# Recognizing a Bacillaceae DNA gyrase inhibitor

The surface of this DNA gyrase inhibitor from Bacillaceae mixes aromatic rings and methionines with charged side chains and exposed backbone. A binder must cover the oily parts closely without burying polar groups that have no partner. Here an 80-residue minibinder meets that problem through a series of variants, each compared with the baseline, the best design so far.

Target sequence: MPAARIAYVRHVGPYGMGNIEAMRRIKEWGRENGLMQGVGVIVGLSHDDPETTRSEHCRYDAGIVIPEGVLLDDQVSEGVLLPGRYAIYEIEHTAEAIGTAWGMIFLDLKRDGILVDMDRPALERYSEEKIERHLCEICVPVK

Starting binder: DDDDDDPIVTLFIFQDGDELYAVIMVFDDDGNLLARIEEPITEPVSYEEARQLLRDTGLFSKKDVKKMKFVLAPVTVLDF

Modelled complex:
Amino acid sequence: MPAARIAYVRHVGPYGMGNIEAMRRIKEWGRENGLMQGVGVIVGLSHDDPETTRSEHCRYDAGIVIPEGVLLDDQVSEGVLLPGRYAIYEIEHTAEAIGTAWGMIFLDLKRDGILVDMDRPALERYSEEKIERHLCEICVPVK
Amino acid sequence: DDDDDDPIVTLFIFQDGDELYAVIMVFDDDGNLLARIEEPITEPVSYEEARQLLRDTGLFSKKDVKKMKFVLAPVTVLDF
């Protein structure tokens, strides 16, 4: 995946309602700035592992990929979707398919001898085109 | 990696309209689904609360639940 410039809203705290609210806010910001129609790409970045990070310190970024020259306001922060190799899993946009995919990803990568890159976050990726086809993506950074 | 054969647990929180749900899935090391719990919630579910829900099923011993490895539990947005 190439590097991409993103605008994002961050939630710090237990993964849950704050993540959903951050996602609502970035989608609303994207609509107000004409970024959602046809080509909008939304990402959810879970930066911390709740197994090893206290829940009140977990960081979640709800982001939208932005083209060069888009002006940001004080409602969002600027970031970068990090470039490199990713294992990309296209899945049905359902709770069961996403849950199964997350559970199976580490087993599949281990079986294939593929090392996860722990310096970049794993992410869920959404586009309007894929959502209309009832699909979404999980992207796991790999070495 | 001395934990290769321990079950893997996924915990998701998703929104369907005005309601939130926690979904907990337990897989063995071959990818077989051992248990699935879906609960409506009003507050985020911690890993310790998820372990208690799994203990309450009667399907797993306390020792087994303690050994379970939780993977990242990203929030999935189903409502666009």

All structures and changes in binding described here are computed, not measured. Edits always refer to the binder, and the starting design has no reliably predicted way of sitting on the target.

## The N-terminus and the loop around position 44

Introduce D4→N and the prediction is no shift in binding. The edit removes one charge from the binder's acidic tail, but the pose is as uncertain afterward as before. The baseline stays.

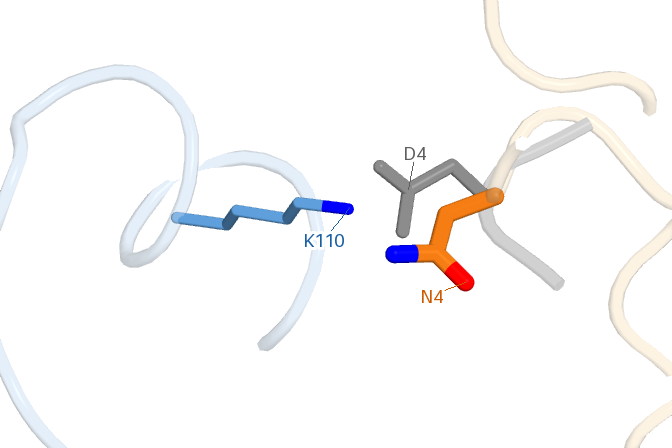
D4→N near target K110, with the old side chain gray, the new one orange and target residues blue, as in all the close-ups. In every panel, a dashed line is a polar contact in that particular model; the description keeps to bonds found in a majority of the models.

For the P44→D variant, predicted affinity improves greatly. A defined pose appears, with D44 lying against target P14, G16 and M17 and hydrogen bonding to the M17 backbone. Aspartate offers hydrogen-bond acceptors and more backbone freedom than proline, and either may help seat this loop. This becomes the baseline.

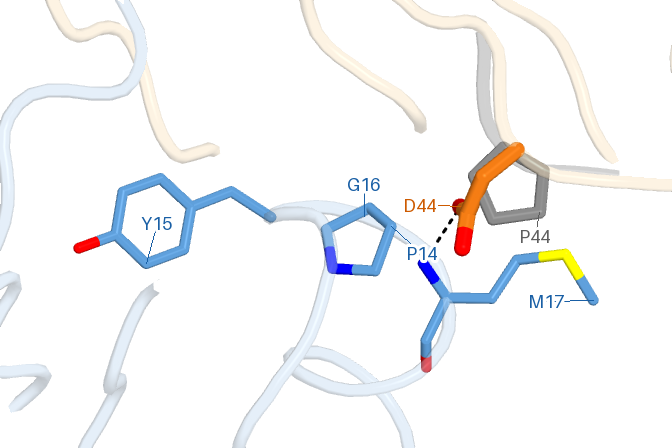
P44→D beside target P14, Y15, G16 and M17.

Relative to the baseline, T42→L + D44→F + F80→N makes the modelled interaction weaker. L42 only grazes target M17, as threonine did. F44 touches just target P14 and loses the aspartate's hydrogen bond, although binder E43 gains a backbone bond to M17. N80 leaves the pocket that phenylalanine filled. The losses at 44 and 80 are both plausible causes, and none of the edits is kept.

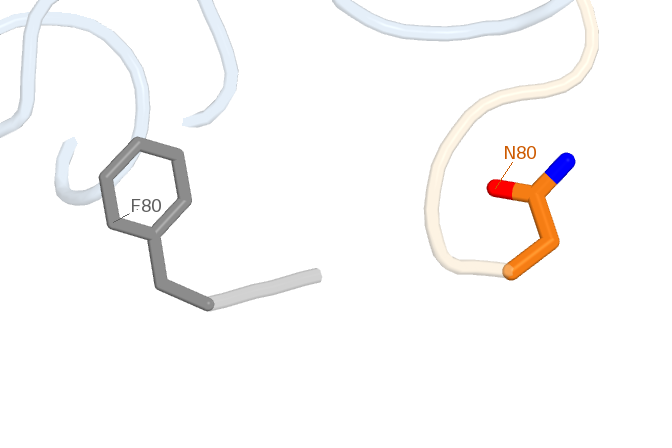
F80→N, with the old binder laid onto the new pose and no target residue near enough to draw.

## The C-terminal loop

L72→W is predicted to destabilize binding. Leucine rests on target Y15, S46 and W102. Tryptophan keeps Y15, reaches P50 and hydrogen bonds to S46, but loses W102, suggesting that the large ring cannot settle where leucine does. Leucine stays.

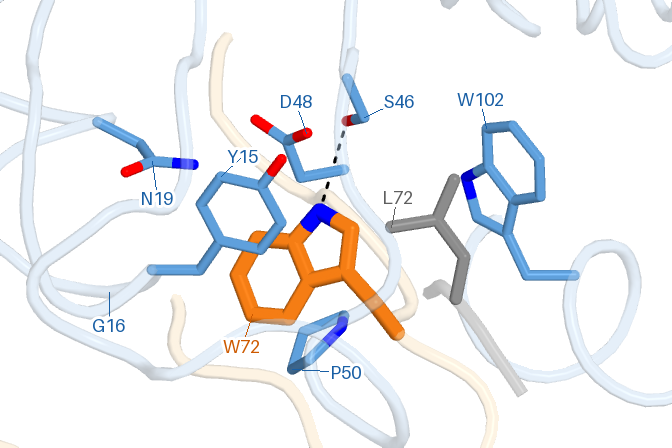
L72→W among target Y15, S46, P50 and W102.

The interface with F80→W is expected to be better than the baseline's. Both rings occupy the pocket formed by target M36, G40, I42, Y126, S127, E128 and I131. W80 adds hydrogen bonds to the M36 backbone and, through its own backbone, to target R31. A larger ring that can also donate a hydrogen bond appears to suit this pocket, and the edit is carried forward.

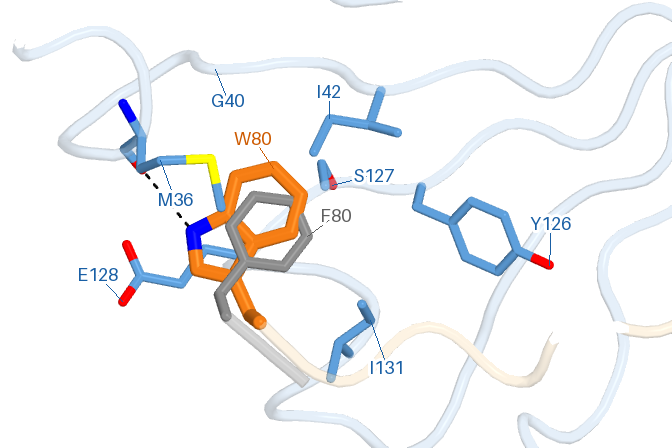
F80→W with target M36, G40, I42, Y126, S127, E128 and I131.

Introduce T76→A and the result is a predicted improvement in binding. Threonine touches target N19 and M23 and hydrogen bonds to E124 and Y126, whereas alanine lies against A95 and I98. Elsewhere, binder T10, I13 and Q15 gain packing, while two salt bridges disappear. A smaller side chain may let the binder settle closer, outweighing the lost polar bonds. A76 joins the baseline.

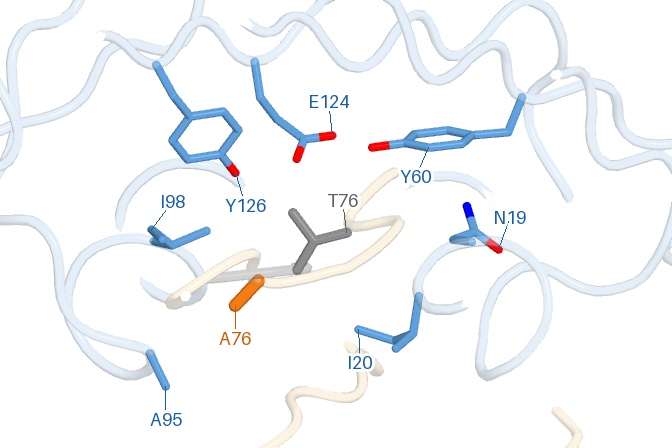
T76→A among target N19, A95, I98, E124 and Y126.

For the V77→N variant, computed affinity holds steady. Asparagine preserves valine's packing on target M23 and Y126 and its backbone bond to H93, and adds hydrogen bonds to Y60 and E124. These may only repay the cost of taking an amide out of water. Valine remains.

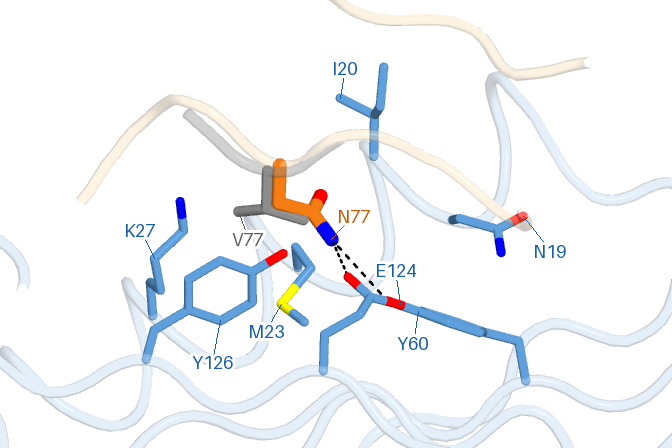
V77→N near target M23, Y60, E124 and Y126.

Relative to the baseline, L72→V makes the predicted interaction much weaker. Valine loses target Y15, S46 and W102 and touches only D49, and new salt bridges elsewhere do not compensate. Since tryptophan also loses W102, the position seems to need the right reach and shape as well as hydrophobicity. The edit is dropped.

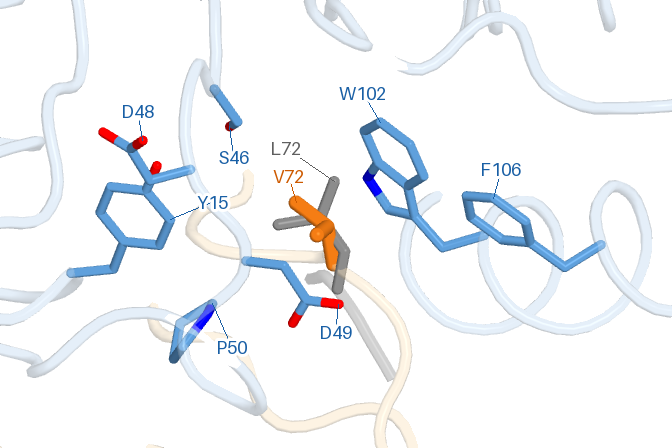
L72→V near target Y15, S46, D49 and W102.

## Where the strands and the loop meet the target

L20→Y is computed to be neutral for binding. On the binder's second strand, tyrosine extends leucine's contact with target M17 to target I20. Binder I13 loses both of those partners, so one contact may simply replace another. The baseline is unchanged.

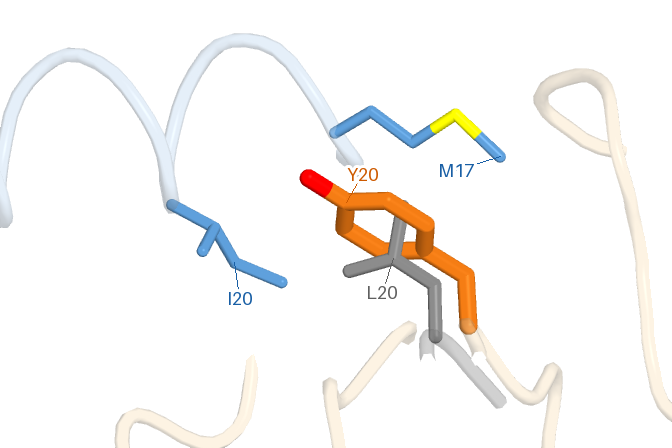
L20→Y against target M17 and I20.

The interface with V77→S is expected to be worse than the baseline's. Serine gains hydrogen bonds to target K27 and Y126 but no longer covers M23. Valine and asparagine both reach that methionine, so size may matter more here than polarity. Serine is not kept.

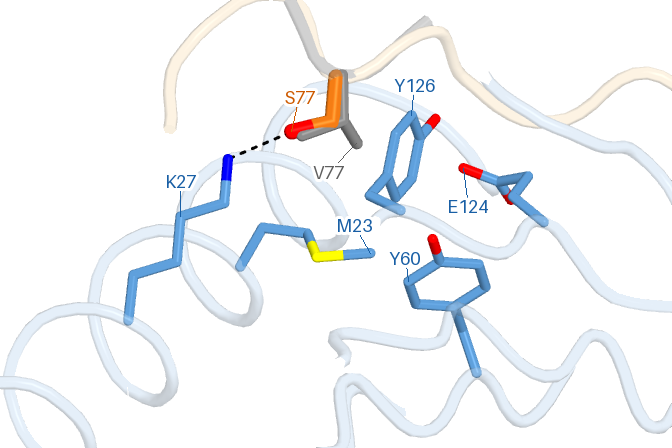
V77→S near target M23, K27 and Y126.

Introduce A76→L and predicted binding declines sharply. Leucine moves from alanine's partners, target A95 and I98, to I20 and M23, while binder L78 loses target T94 and A95. The extra bulk probably displaces the loop, consistent with alanine's advantage over threonine. Alanine stays.

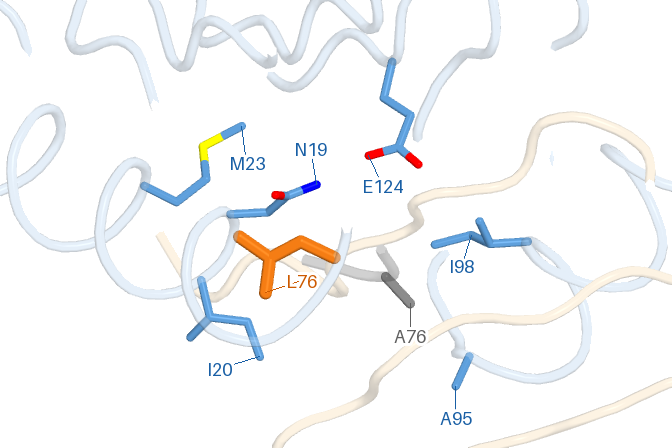
A76→L among target I20, M23, A95 and I98.

For the I13→F variant, modelled affinity declines. On the first strand, isoleucine contacts target G16, M17 and I20. Phenylalanine touches Y15 and G16 instead, suggesting that a flat ring fits the start of this target helix less well than a branched chain. The edit is discarded.

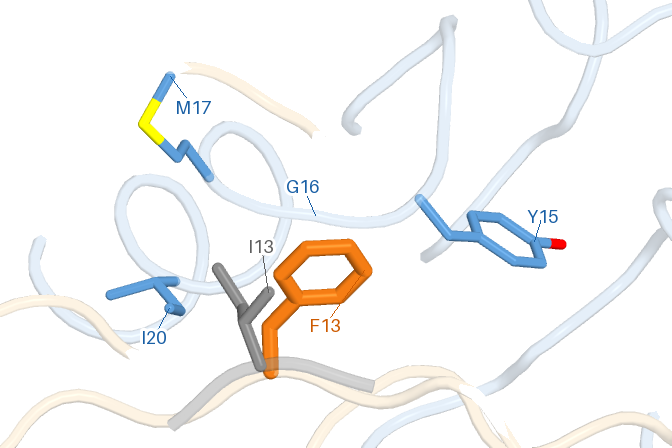
I13→F beside target Y15, G16, M17 and I20.

Relative to the baseline, P74→S makes the computed interaction far weaker. Proline nestles among the rings of target Y15, Y60 and W102. Serine exchanges that packing for hydrogen bonds to N19 and W102. Proline presumably both stiffens the loop and gives the aromatic rings a nonpolar face, and it is retained.

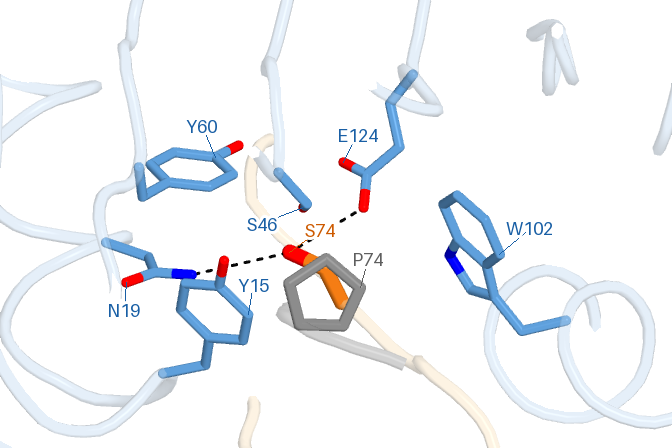
P74→S among target Y15, N19, Y60 and W102.

F27→R is predicted to be strongly destabilizing for binding. From the second strand, phenylalanine covers T100, G103 and M104 on a target helix. Arginine hydrogen bonds to T100 and still touches M104, but loses G103. Glycine leaves a flat patch that likely suits a ring better than a flexible, charged chain. F27 stays.

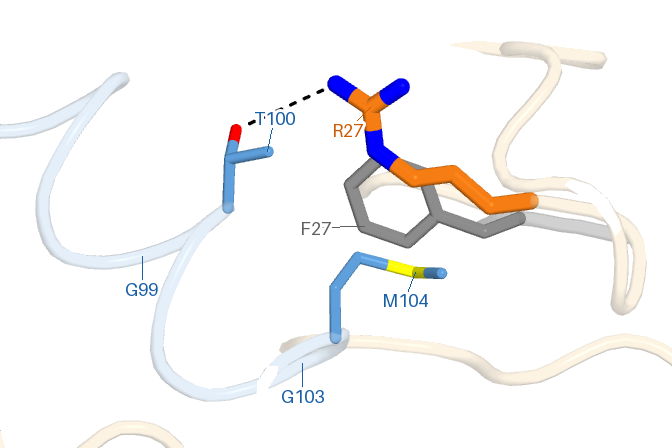
F27→R over target G99, T100, G103 and M104.

The interface with I8→T + F12→Y + V77→N is expected to be worse than the baseline's. On the first strand, T8 loses isoleucine's contact with target L107 and only brushes G103. Y12 keeps target A95 and G99 and adds a bond to the A95 backbone, while N77 bonds to target Y60, E124 and Y126. Because V77→N is neutral alone, suspicion falls on the strand edits, though neither is isolated. None is kept.

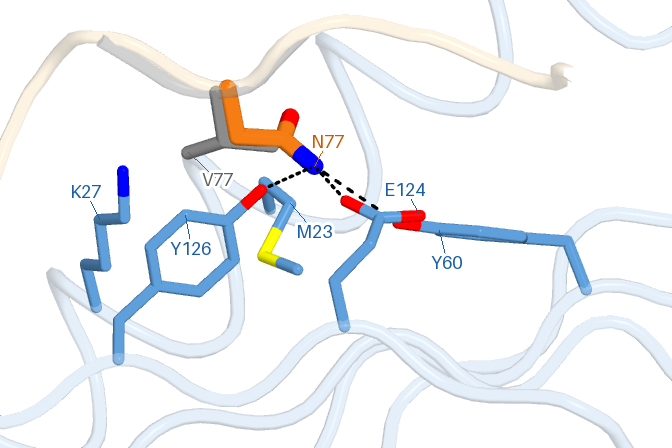
V77→N, one of the three edits, near target M23, Y60, E124 and Y126.

Introduce D79→Y and the prediction is a decline in binding. This loop residue keeps its backbone bond to target K27 and adds packing on H93, but binder T10 and I13 lose contacts far away. Removing a negative charge beside the lysine may contribute, though the local contacts do not explain the result. Aspartate remains.

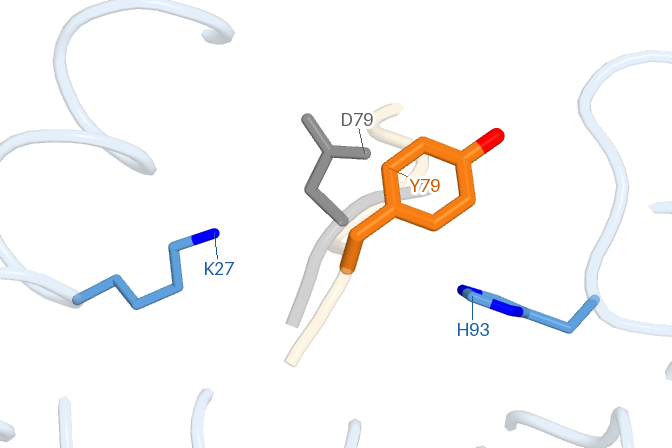
D79→Y beside target K27 and H93.

For the L20→Y + M25→L + V77→N variant, predicted affinity improves. Y20 covers target M17 and I20, L25 on the same strand touches target T100 where methionine touched G99, and N77 adds packing and a hydrogen bond with target K27. Binder T10 also bonds to the G99 backbone. The edits at 20 and 77 are each neutral alone and M25→L is never tested separately, so the gain could come from leucine or from the combination. All three enter the baseline.

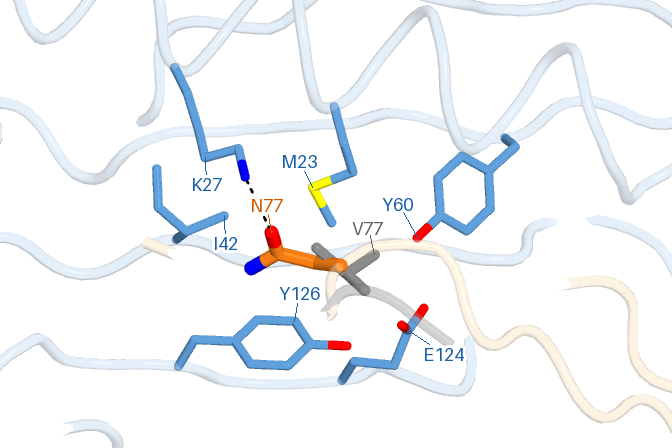
V77→N, one of the three edits, near target M23, K27 and Y126.

Relative to this baseline, G31→L + L72→F + W80→E makes the modelled interaction weaker. In a binder loop, L31 makes fuller contact with target M104 and L107, and F72 keeps leucine's partners while adding target Y15, D49, P50 and A122. E80, however, abandons tryptophan's pocket. An emptied pocket is a plausible cause, as with F80→N, but the edits cannot be judged separately. All are dropped.

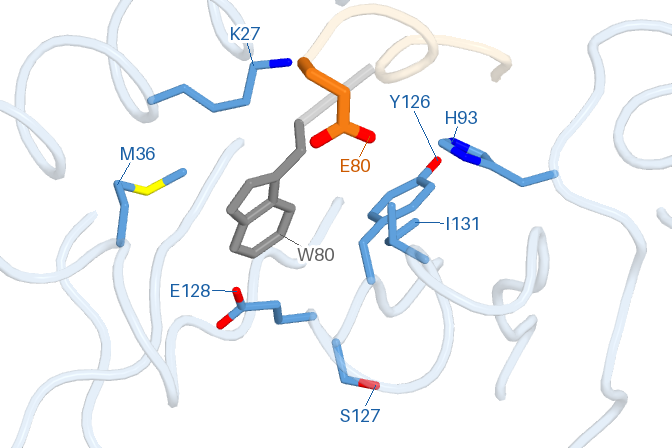
W80→E, one of the three edits, near target K27, M36, Y126 and I131.

A76→H is predicted to destabilize binding. In this baseline, alanine touches target N19, I20 and Y60. Histidine adds a hydrogen bond to N19 but loses I20, and binder T10 and F12 each lose a contact. Again a larger residue seems to disturb the fit, and alanine stays.

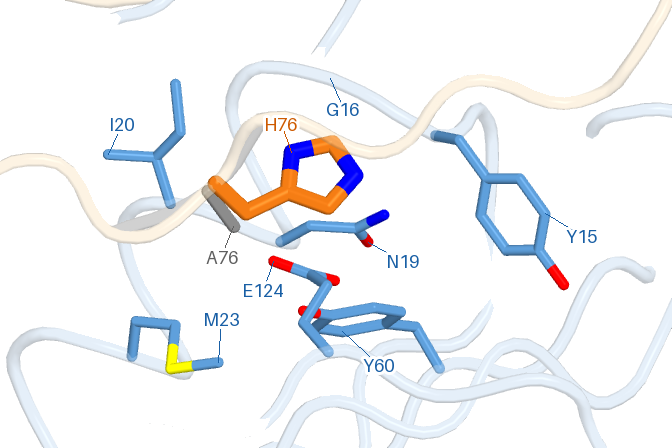
A76→H among target N19, I20 and Y60.

## The assembled interface

The best design carries L20→Y + M25→L + P44→D + T76→A + V77→N + F80→W. It has a confidently modelled interface and is predicted to bind far better than the start.

Final binder: DDDDDDPIVTLFIFQDGDEYYAVILVFDDDGNLLARIEEPITEDVSYEEARQLLRDTGLFSKKDVKKMKFVLAPVANLDW

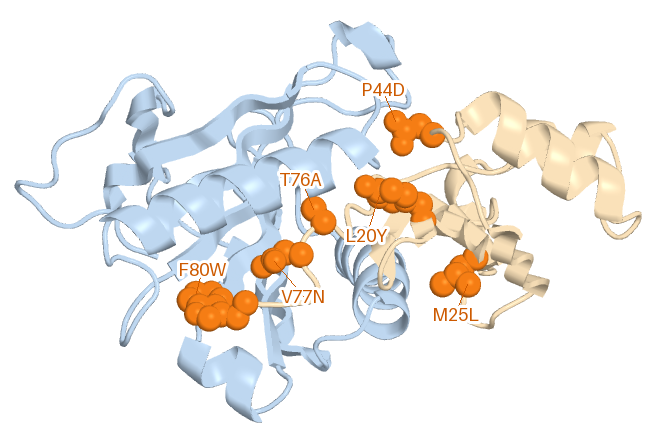
The final complex, with the target pale blue, the binder pale orange and the side chains that differ from the start as orange spheres.

The predictions favor a binder whose C-terminal loop fits the target closely: leucine at 72 and proline at 74 against target W102, a small alanine at 76, valine or asparagine at 77 to cover target M23, and aspartate at 79 beside target K27. At 80 they favor tryptophan, filling the pocket lined by target M36, I42, Y126 and I131.

Elsewhere, they favor aspartate at 44 to meet the backbone of target M17, isoleucine over phenylalanine at 13, and phenylalanine at 27 against the helix bearing target T100 and M104. Y20 and L25 are favored only as part of the combination with N77.

The changes to avoid, according to these predictions, are added bulk at 76, valine or tryptophan at 72, and probably small or charged replacements for the ring at 80. Trading close nonpolar packing for hydrogen bonds, as at 27, 74 and 77, repeatedly weakens predicted binding.